How does a small protein hold on to a surface that is greasy in the middle and acidic around the edges? That is the problem posed by this site on the SOS response associated peptidase (SRAP) from Nitrosomonas. Leu119, Ala122, Trp123 and Ile124 of the target offer hydrophobic surface, while Glu85, Glu120 and Asp126 place negative charge close by. A binder has to satisfy both characters at once.

Target, SRAP: MCGGIEYQDQKIYFPQPGASLPVRLRDGNVTWVTWGRRKDEAIGKFPNGGWARLSSIKSGKWKPWHPRPVLIVANRFMEKDQNNESHWIPLDTSMVIQGLLAERDNELRVYVVTIATPLEYAWIHDRWPRLVRDPNPNFCSGSNNCNYSQISNKRS

Our binder is a nanobody, numbered sequentially along its chain rather than by an antibody scheme. Its Val33, Ala96 and Leu98 lie against the target's Leu119, its Asn58 hydrogen-bonds around Trp123, and its Lys56 pairs with Glu85.

Starting nanobody, the first baseline: QVQLQESGGGLVQAGGSLRLSCAASGTTFIPDVMGWYRQAPGKERELVAGIHKGGKTNYADSVKSRFTISRDNAKNTVYLQMNSLKPEDTAVYYCAALLLVGGMTDYWGQGTQVTVSS

A model of the two together, with the target as the first chain:
């Protein structure tokens, strides 16, 4: 499973307590959202873990959490192989990670959407983050203070 | 033309074993990666196991310890030994190979049915 990302030379390791991910909203602003639900959190308001299988999303299993697609901005992501060795995979500048925003009781959590690993990397791990085209790749990537002048309102 | 041919599928009782084989023909190059994927009715294709030409392997959690992937580079053949089979393993199993000749090209077999009855 995707175990971390790199954003603006900052590495974020998902096992760290309170890990948050940079989520880009439709207005182009980056908002930091708590990654998933950790095992040591006491209440089962959210699914355990930090990953959402695309097949589970398509089958409607996430409906109780009012799921919304979001973009997770990253330069690279990390997967560990069967020997616990880390592999940092760069994203093309036109690509971002597909996220799923989940909501319950006025709380928001972000999950990394996963797919079956492409054959090129099948020897590393069996699940892979879903990479999607960034509709606005020149939008002020990585700056919290960047005011985007235009973003499509009808993004899907 | 590179062709992948799976064999060894069939019907087996739960707890039984099968060995899948997949031979790559039509090339003299050793595939960089070979793997097995599966697709059950109404589900998306999932990775079962992958193996690099250097021998590193990876398995889906659902098959770890029960399945073993191996390859014979001299024969351009990949194997999947499937032990302790469960009804949940029922699917069409697809062999895949990645070759780097002239760029990266994925080749896929036609699939072989594995059916595990309870």
């Amino acid at each position: 499973m995707c175990g971390g990302i790199e954003y603006q030379d900052q590495k974020i390791y998902f096992p760290q307590p309170g890990a948050s991910l940079p989520v880009r909203l439709r207005d182009g602003n980056v908002t930091w959202v708590t990654w998933g639900r950790r095992k040591d959190e006491a209440i089962g308001k959210f699914p355990n873990g930090g990953w959402a299988r695309l097949s589970s999303i398509k089958s409607g299993k996430w409906k109780p959490w009012h799921p919304r697609p979001v973009l997770i901005v990253a330069n690279r992501f990390m997967e560990k192989d069967q020997n616990n060795e880390s592999h940092w995979i760069p994203l093309d500048t036109s690509m971002v990670i597909q996220g799923l925003l989940a909501e319950r009781d006025n709380e928001l959590r972000v999950y990394v959407v996963t797919i079956a690993t492409p054959l090129e990397y099948a020897w590393i791990h069996d699940r892979w983050p879903r990479l999607v085209r960034d509709p606005n790749p020149n939008f002020c990537s990585g700056s919290n203070n960047c005011n985007y002048s235009q973003i499509s309102n009808k993004r899907s | 033309q590179v062709q992948l041919q799976e064999s060894g599928g069939g019907l087996v009782q739960a707890g039984g074993s099968l060995r899948l084989s997949c031979a790559a023909s039509g090339t003299t190059f050793i595939p960089d990666v070979m793997g097995w994927y599966r697709q059950a009715p109404g589900k998306e294709r999932e990775l079962v196991a992958g193996i690099h030409k250097g021998g590193k392997t990876n398995y889906a959690d659902s098959v770890k310890s029960r399945f073993t992937i191996s390859r014979d580079n001299a024969k351009n053949t990949v194997y999947l030994q499937m032990n302790s089979l469960k009804p949940e393993d029922t699917a069409v199993y697809y062999c895949a190979a990645l070759l780097l000749v002239g760029g990266m090209t994925d080749y896929w077999g036609q699939g072989t049915q594995v059916t595990v009855s309870s």

Every structure and every effect described here is a structure prediction model's estimate, not a laboratory measurement.

### Leu98Phe

What binding outcome should we expect from Leu98Phe relative to the baseline? Much weaker predicted binding, so the baseline stays. Leu98 sits in CDR3, where it packs against the target's Leu119 and Glu120. With phenylalanine there, the model no longer commits to a way of docking. Both side chains are hydrophobic, so the likely trouble is size: the aromatic ring is bulkier than the leucine it replaces.

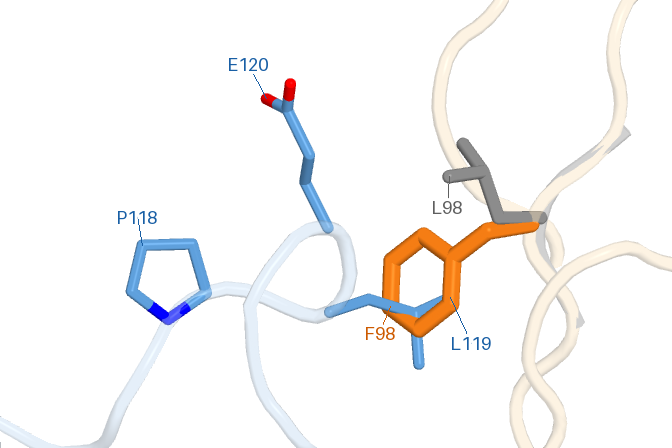
Close-up of Leu98Phe, laid onto the earlier design's pose, with the old side chain gray, the new one orange and the target's Pro118, Leu119 and Glu120 blue. Throughout, dashed lines are the polar contacts of just the one model drawn; the text goes by what most predictions agree on, which may be fewer bonds.

### Leu98Ile

Would the Leu98Ile mutant be preferred over the baseline for engaging SRAP? No, the baseline is predicted to bind better, by a clear margin, and it stays. The same contacts with the target's Leu119 and Glu120 are at stake, and again no dependable placement emerges. Isoleucine matches leucine in size and greasiness but branches closer to the backbone, so shape probably matters here as well as hydrophobicity.

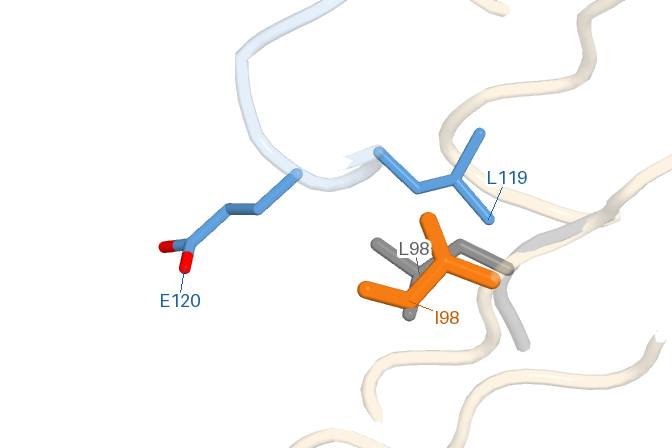
Close-up of Leu98Ile, with the target's Leu119 and Glu120.

### Val33Ala

Would you keep the Val33Ala mutant or drop it? Drop it: predicted binding suffers badly, and the baseline is unchanged. Val33, in CDR1, rests against two of the target's large hydrophobic residues, Leu119 and Trp123. Alanine is still nonpolar but much smaller, and the model loses its confidence in the complex. The swap probably removes hydrophobic contact that this part of the site needs.

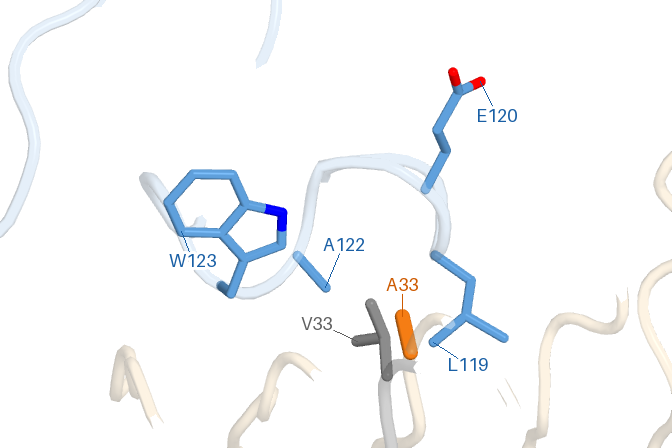
Close-up of Val33Ala, with the target's Leu119, Glu120, Ala122 and Trp123.

### Ala96Tyr

Where does the Ala96Tyr mutant land relative to the baseline? Far below it, by the model's estimate, so the baseline carries on. Ala96 is a small CDR3 residue lying directly against the target's Leu119. Tyrosine could in principle offer more surface to a hydrophobic neighbor, yet the predicted docking falls apart. The likeliest reading is that a large ring does not fit where a methyl group did.

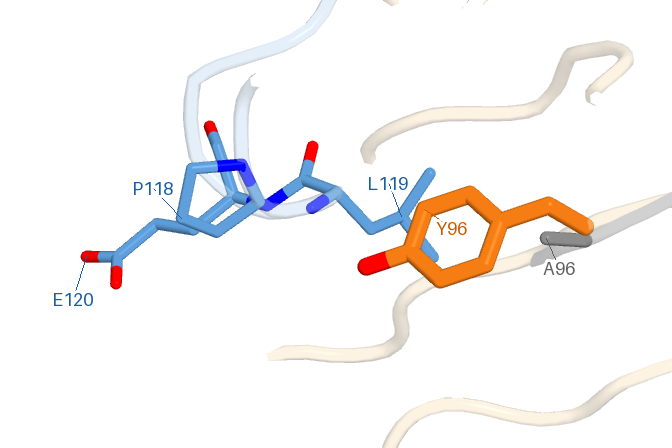
Close-up of Ala96Tyr, laid onto the earlier design's pose, with the target's Pro118, Leu119 and Glu120.

### Gly50Pro

Does Gly50Pro compromise recognition of the target? Yes, severely, according to the prediction, and the swap is not carried forward. Gly50 belongs to CDR2 and only grazes the target's Ala122 and Trp123, so little direct contact is at stake. Even so, the model cannot place the mutant reliably. Proline is both bulkier and more rigid than glycine, and either property could be to blame.

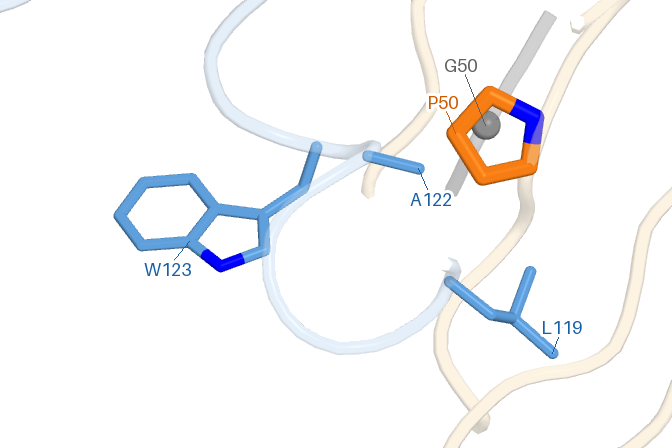
Close-up of Gly50Pro, with the target's Leu119, Ala122 and Trp123.

### Gly35Gln

What is the call on Gly35Gln: keep, cut or indifferent? Cut, since predicted binding worsens greatly; the baseline holds. Gly35, in CDR1, has no side chain and makes only slight contact with the target's Leu119. Glutamine brings a long polar group to that spot, and the predicted interface is no longer credible. Added bulk, added polarity or both may be responsible, and this swap alone cannot separate them.

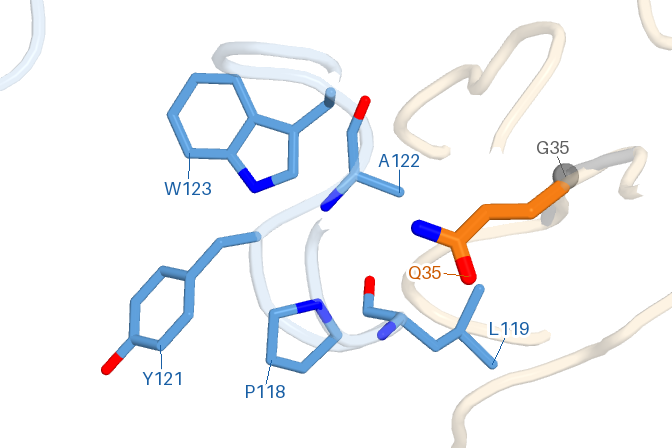
Close-up of Gly35Gln, laid onto the earlier design's pose, with the target's Pro118, Leu119, Tyr121, Ala122 and Trp123.

### Gly50Val

What should we expect from Gly50Val, set against the same baseline? A large predicted loss of binding, so the baseline remains. We are back at the CDR2 glycine that lightly touches the target's Ala122 and Trp123. Valine is hydrophobic, as those neighbors are, and lacks proline's ring, yet the model still finds no docking it trusts. Since both replacements fail, lack of room for a side chain is a reasonable inference.

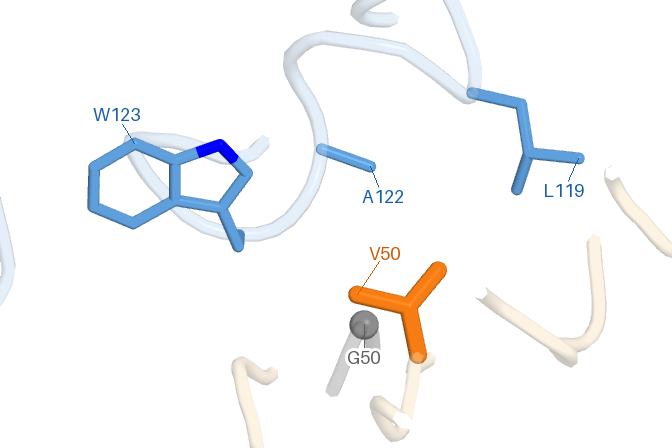
Close-up of Gly50Val, with the target's Leu119, Ala122 and Trp123.

### Leu98Pro

Would Leu98Pro be preferred to the baseline? No, the baseline is predicted to bind far better and is retained. Leucine's packing on the target's Leu119 and Glu120 is once more what the swap puts at risk, and no convincing arrangement replaces it. Proline is nonpolar, but it is compact and stiffens the backbone, so it probably cannot fill leucine's place in the loop.

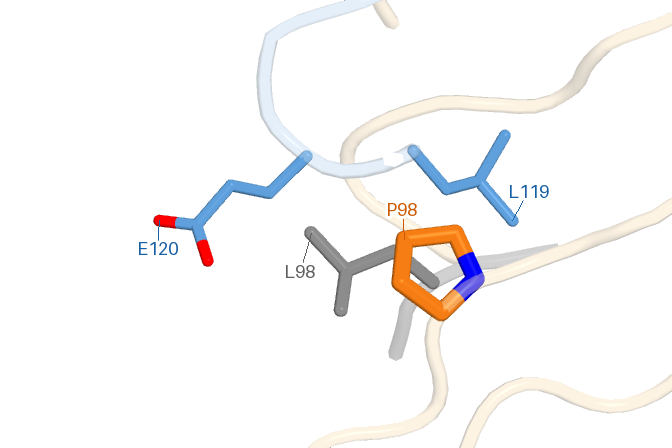
Close-up of Leu98Pro, with the target's Leu119 and Glu120.

### Leu98Asp

Keep Leu98Asp or drop it? Drop it, because the model expects a large loss; the baseline stands. Here a hydrophobic side chain gives way to a negatively charged one, beside the target's greasy Leu119 and its acidic Glu120. The predicted complex becomes unreliable. Aspartate is a poor match for both neighbors, being too polar for the first and of the same charge as the second.

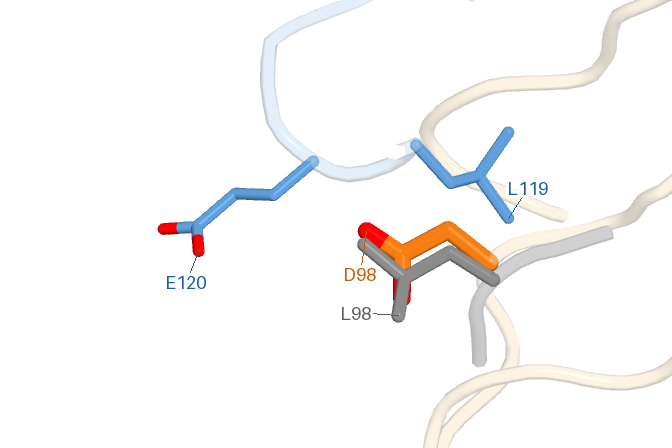
Close-up of Leu98Asp, with the target's Leu119 and Glu120.

### Lys56Ser

Where does Lys56Ser land? About level with the baseline in predicted binding, so it is not adopted. Lys56, in CDR2, forms a salt bridge with the target's Glu85 and packs on its Trp123. Serine gives up the salt bridge but still packs on the tryptophan. The charge pair therefore seems to add little to the model's estimate.

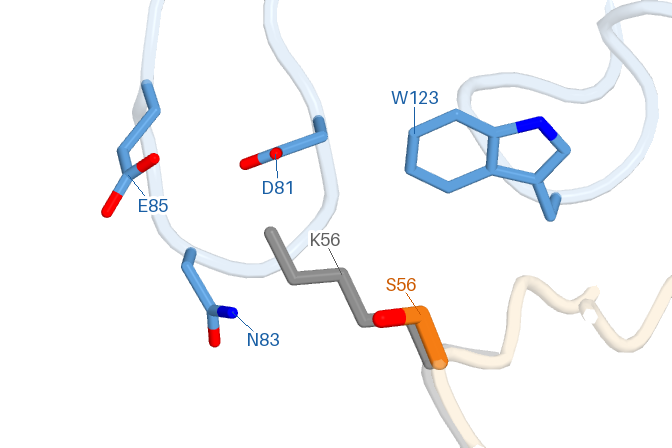
Close-up of Lys56Ser, with the target's Asp81, Asn83, Glu85 and Trp123.

### Met104Lys

Does Met104Lys compromise recognition? No, predicted recognition improves, and the mutant becomes the new baseline. Met104 is a CDR3 residue that packs on the target's Glu120. Lysine keeps that packing and adds a salt bridge to the same glutamate. Placing a positive charge against an acid that methionine could only lie beside is the probable source of the gain.

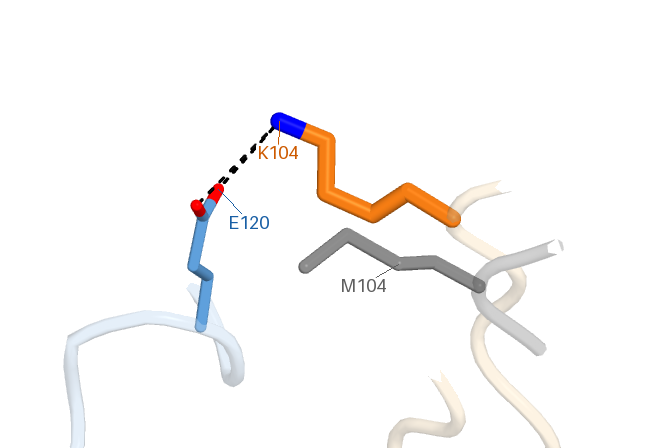
Close-up of Met104Lys, with the target's Glu120.

### Tyr59Ile

Keep, cut or indifferent on Tyr59Ile, now that the baseline carries Lys104? Keep: predicted binding improves again, and the baseline now holds both swaps. Tyr59, at the end of CDR2, has only a glancing contact with the target's Asp126. Isoleucine trades it for an equally faint one with Gln82. Those contacts do not account for the improvement, so the cause stays open.

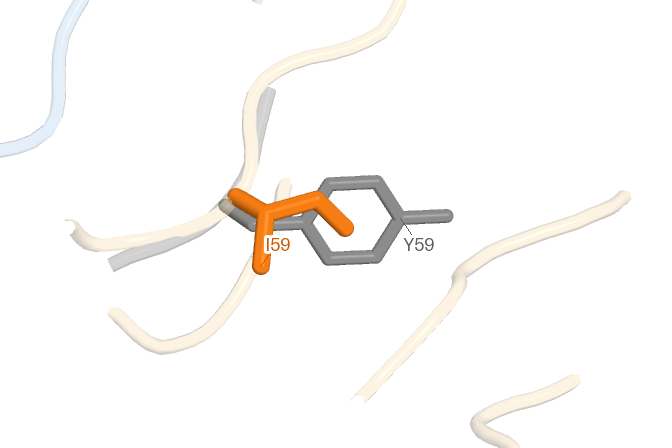
Close-up of Tyr59Ile, where no target residue is close enough to be drawn.

### Lys56Arg

What outcome should we expect from Lys56Arg? Roughly unchanged predicted binding, so the baseline keeps its lysine. Arginine preserves the positive charge, the salt bridge to the target's Glu85 and the packing on Trp123, and it gains a second salt bridge, to Asp81. The extra pairing brings no visible benefit. Charge at this position appears to count for little in the prediction.

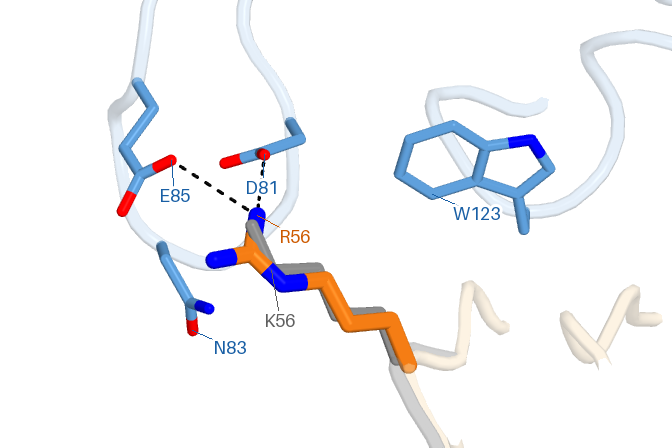
Close-up of Lys56Arg, with the target's Asp81, Asn83, Glu85 and Trp123.

### Gly35Phe

Would Gly35Phe be preferred for engaging SRAP? No, the baseline is predicted to be much the stronger binder, and it remains. This is the CDR1 glycine that just brushes the target's Leu119. Phenylalanine is as hydrophobic as that neighbor could ask for, yet confidence in the docking disappears. Glutamine's polarity cannot explain this case, so bulk is the simpler shared explanation for the two swaps.

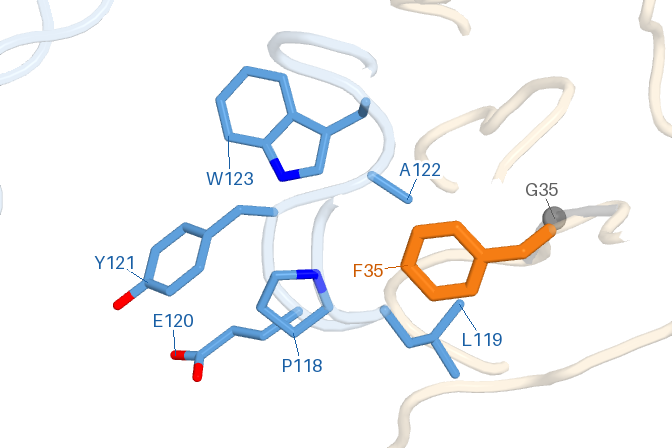
Close-up of Gly35Phe, laid onto the earlier design's pose, with the target's Pro118, Leu119, Glu120, Tyr121, Ala122 and Trp123.

### Ala96Tyr, on the newer baseline

With Lys104 and Ile59 in place, would you now keep Ala96Tyr or drop it? Drop it: the model again foresees a large loss, and the baseline is untouched. Alanine's packing on the target's Leu119 is again given up without a trustworthy docking in return. The two adopted swaps evidently do not make tyrosine acceptable, which fits the idea that it is too large here.

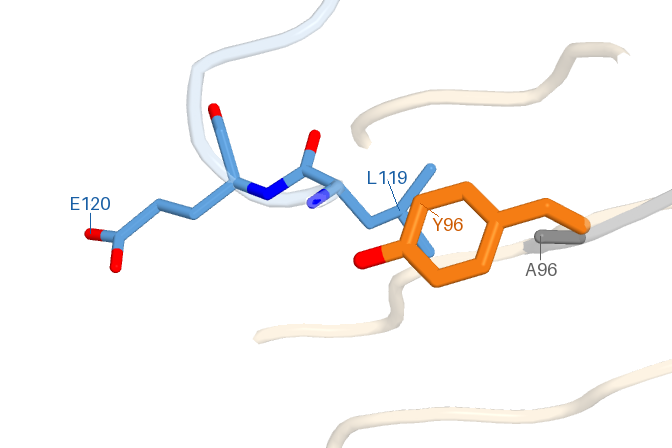
Close-up of Ala96Tyr on the newer baseline, laid onto the earlier design's pose, with the target's Leu119 and Glu120.

### Ile51Lys

Where does Ile51Lys land relative to the baseline? Above it, with better predicted binding, so the swap is adopted. Ile51 lies in CDR2 and makes only marginal contact with the target's Trp123. Lysine's contact is just as marginal, and no new salt bridge appears. The change replaces a greasy side chain with a charged one, but the contacts do not show why that should help.

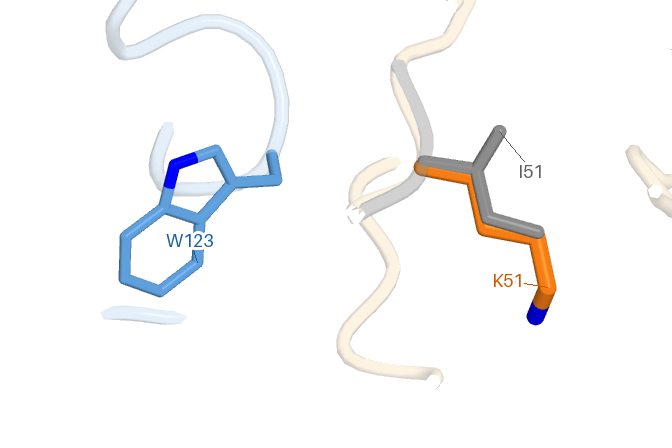
Close-up of Ile51Lys, with the target's Trp123.

### What this target wants from a binder

The best design is the starting nanobody with Met104Lys/Tyr59Ile/Ile51Lys, and it is predicted to bind far better than the start.

Final nanobody: QVQLQESGGGLVQAGGSLRLSCAASGTTFIPDVMGWYRQAPGKERELVAGKHKGGKTNIADSVKSRFTISRDNAKNTVYLQMNSLKPEDTAVYYCAALLLVGGKTDYWGQGTQVTVSS

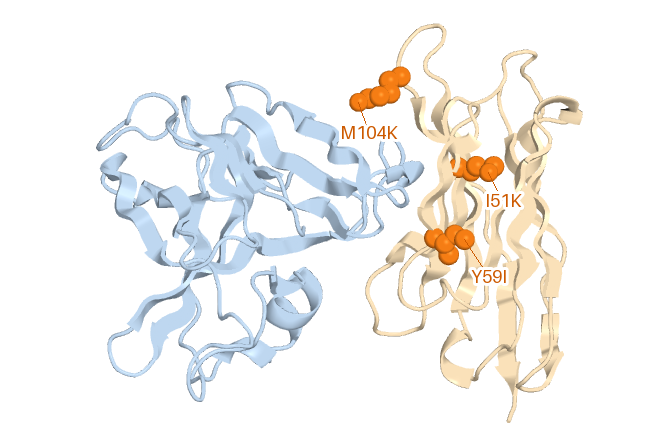
The whole final complex, target pale blue and binder pale orange, with the side chains that differ from the start as orange spheres.

What do the predictions favor? First, a close hydrophobic fit to the target's Leu119 and Trp123. At binder position 98 that means leucine, since a larger, a differently branched, a rigid and a charged replacement all lose. Position 33 favors valine over the smaller alanine, and position 96 favors alanine over tyrosine. Positions 35 and 50 favor glycine, as every side chain tried there is costly, whatever its chemistry.

Second, positive charge where it meets the target's Glu120: lysine at 104 is the one gain that the contacts help explain. Charge is no universal remedy, though, because position 56 tolerates lysine, serine or arginine with little predicted difference. Isoleucine at 59 and lysine at 51 are also favored, for reasons that remain unclear.

The binder's Tyr37 and Asn58 use their side chains to hydrogen-bond with the target's backbone, and Leu47 packs on Ala122 and Asp126. None of these was varied, so their importance is plausible but untested. One blemish remains: the binder's Asp61 sits near the target's Asp126, two like charges that a binder would generally do better to avoid.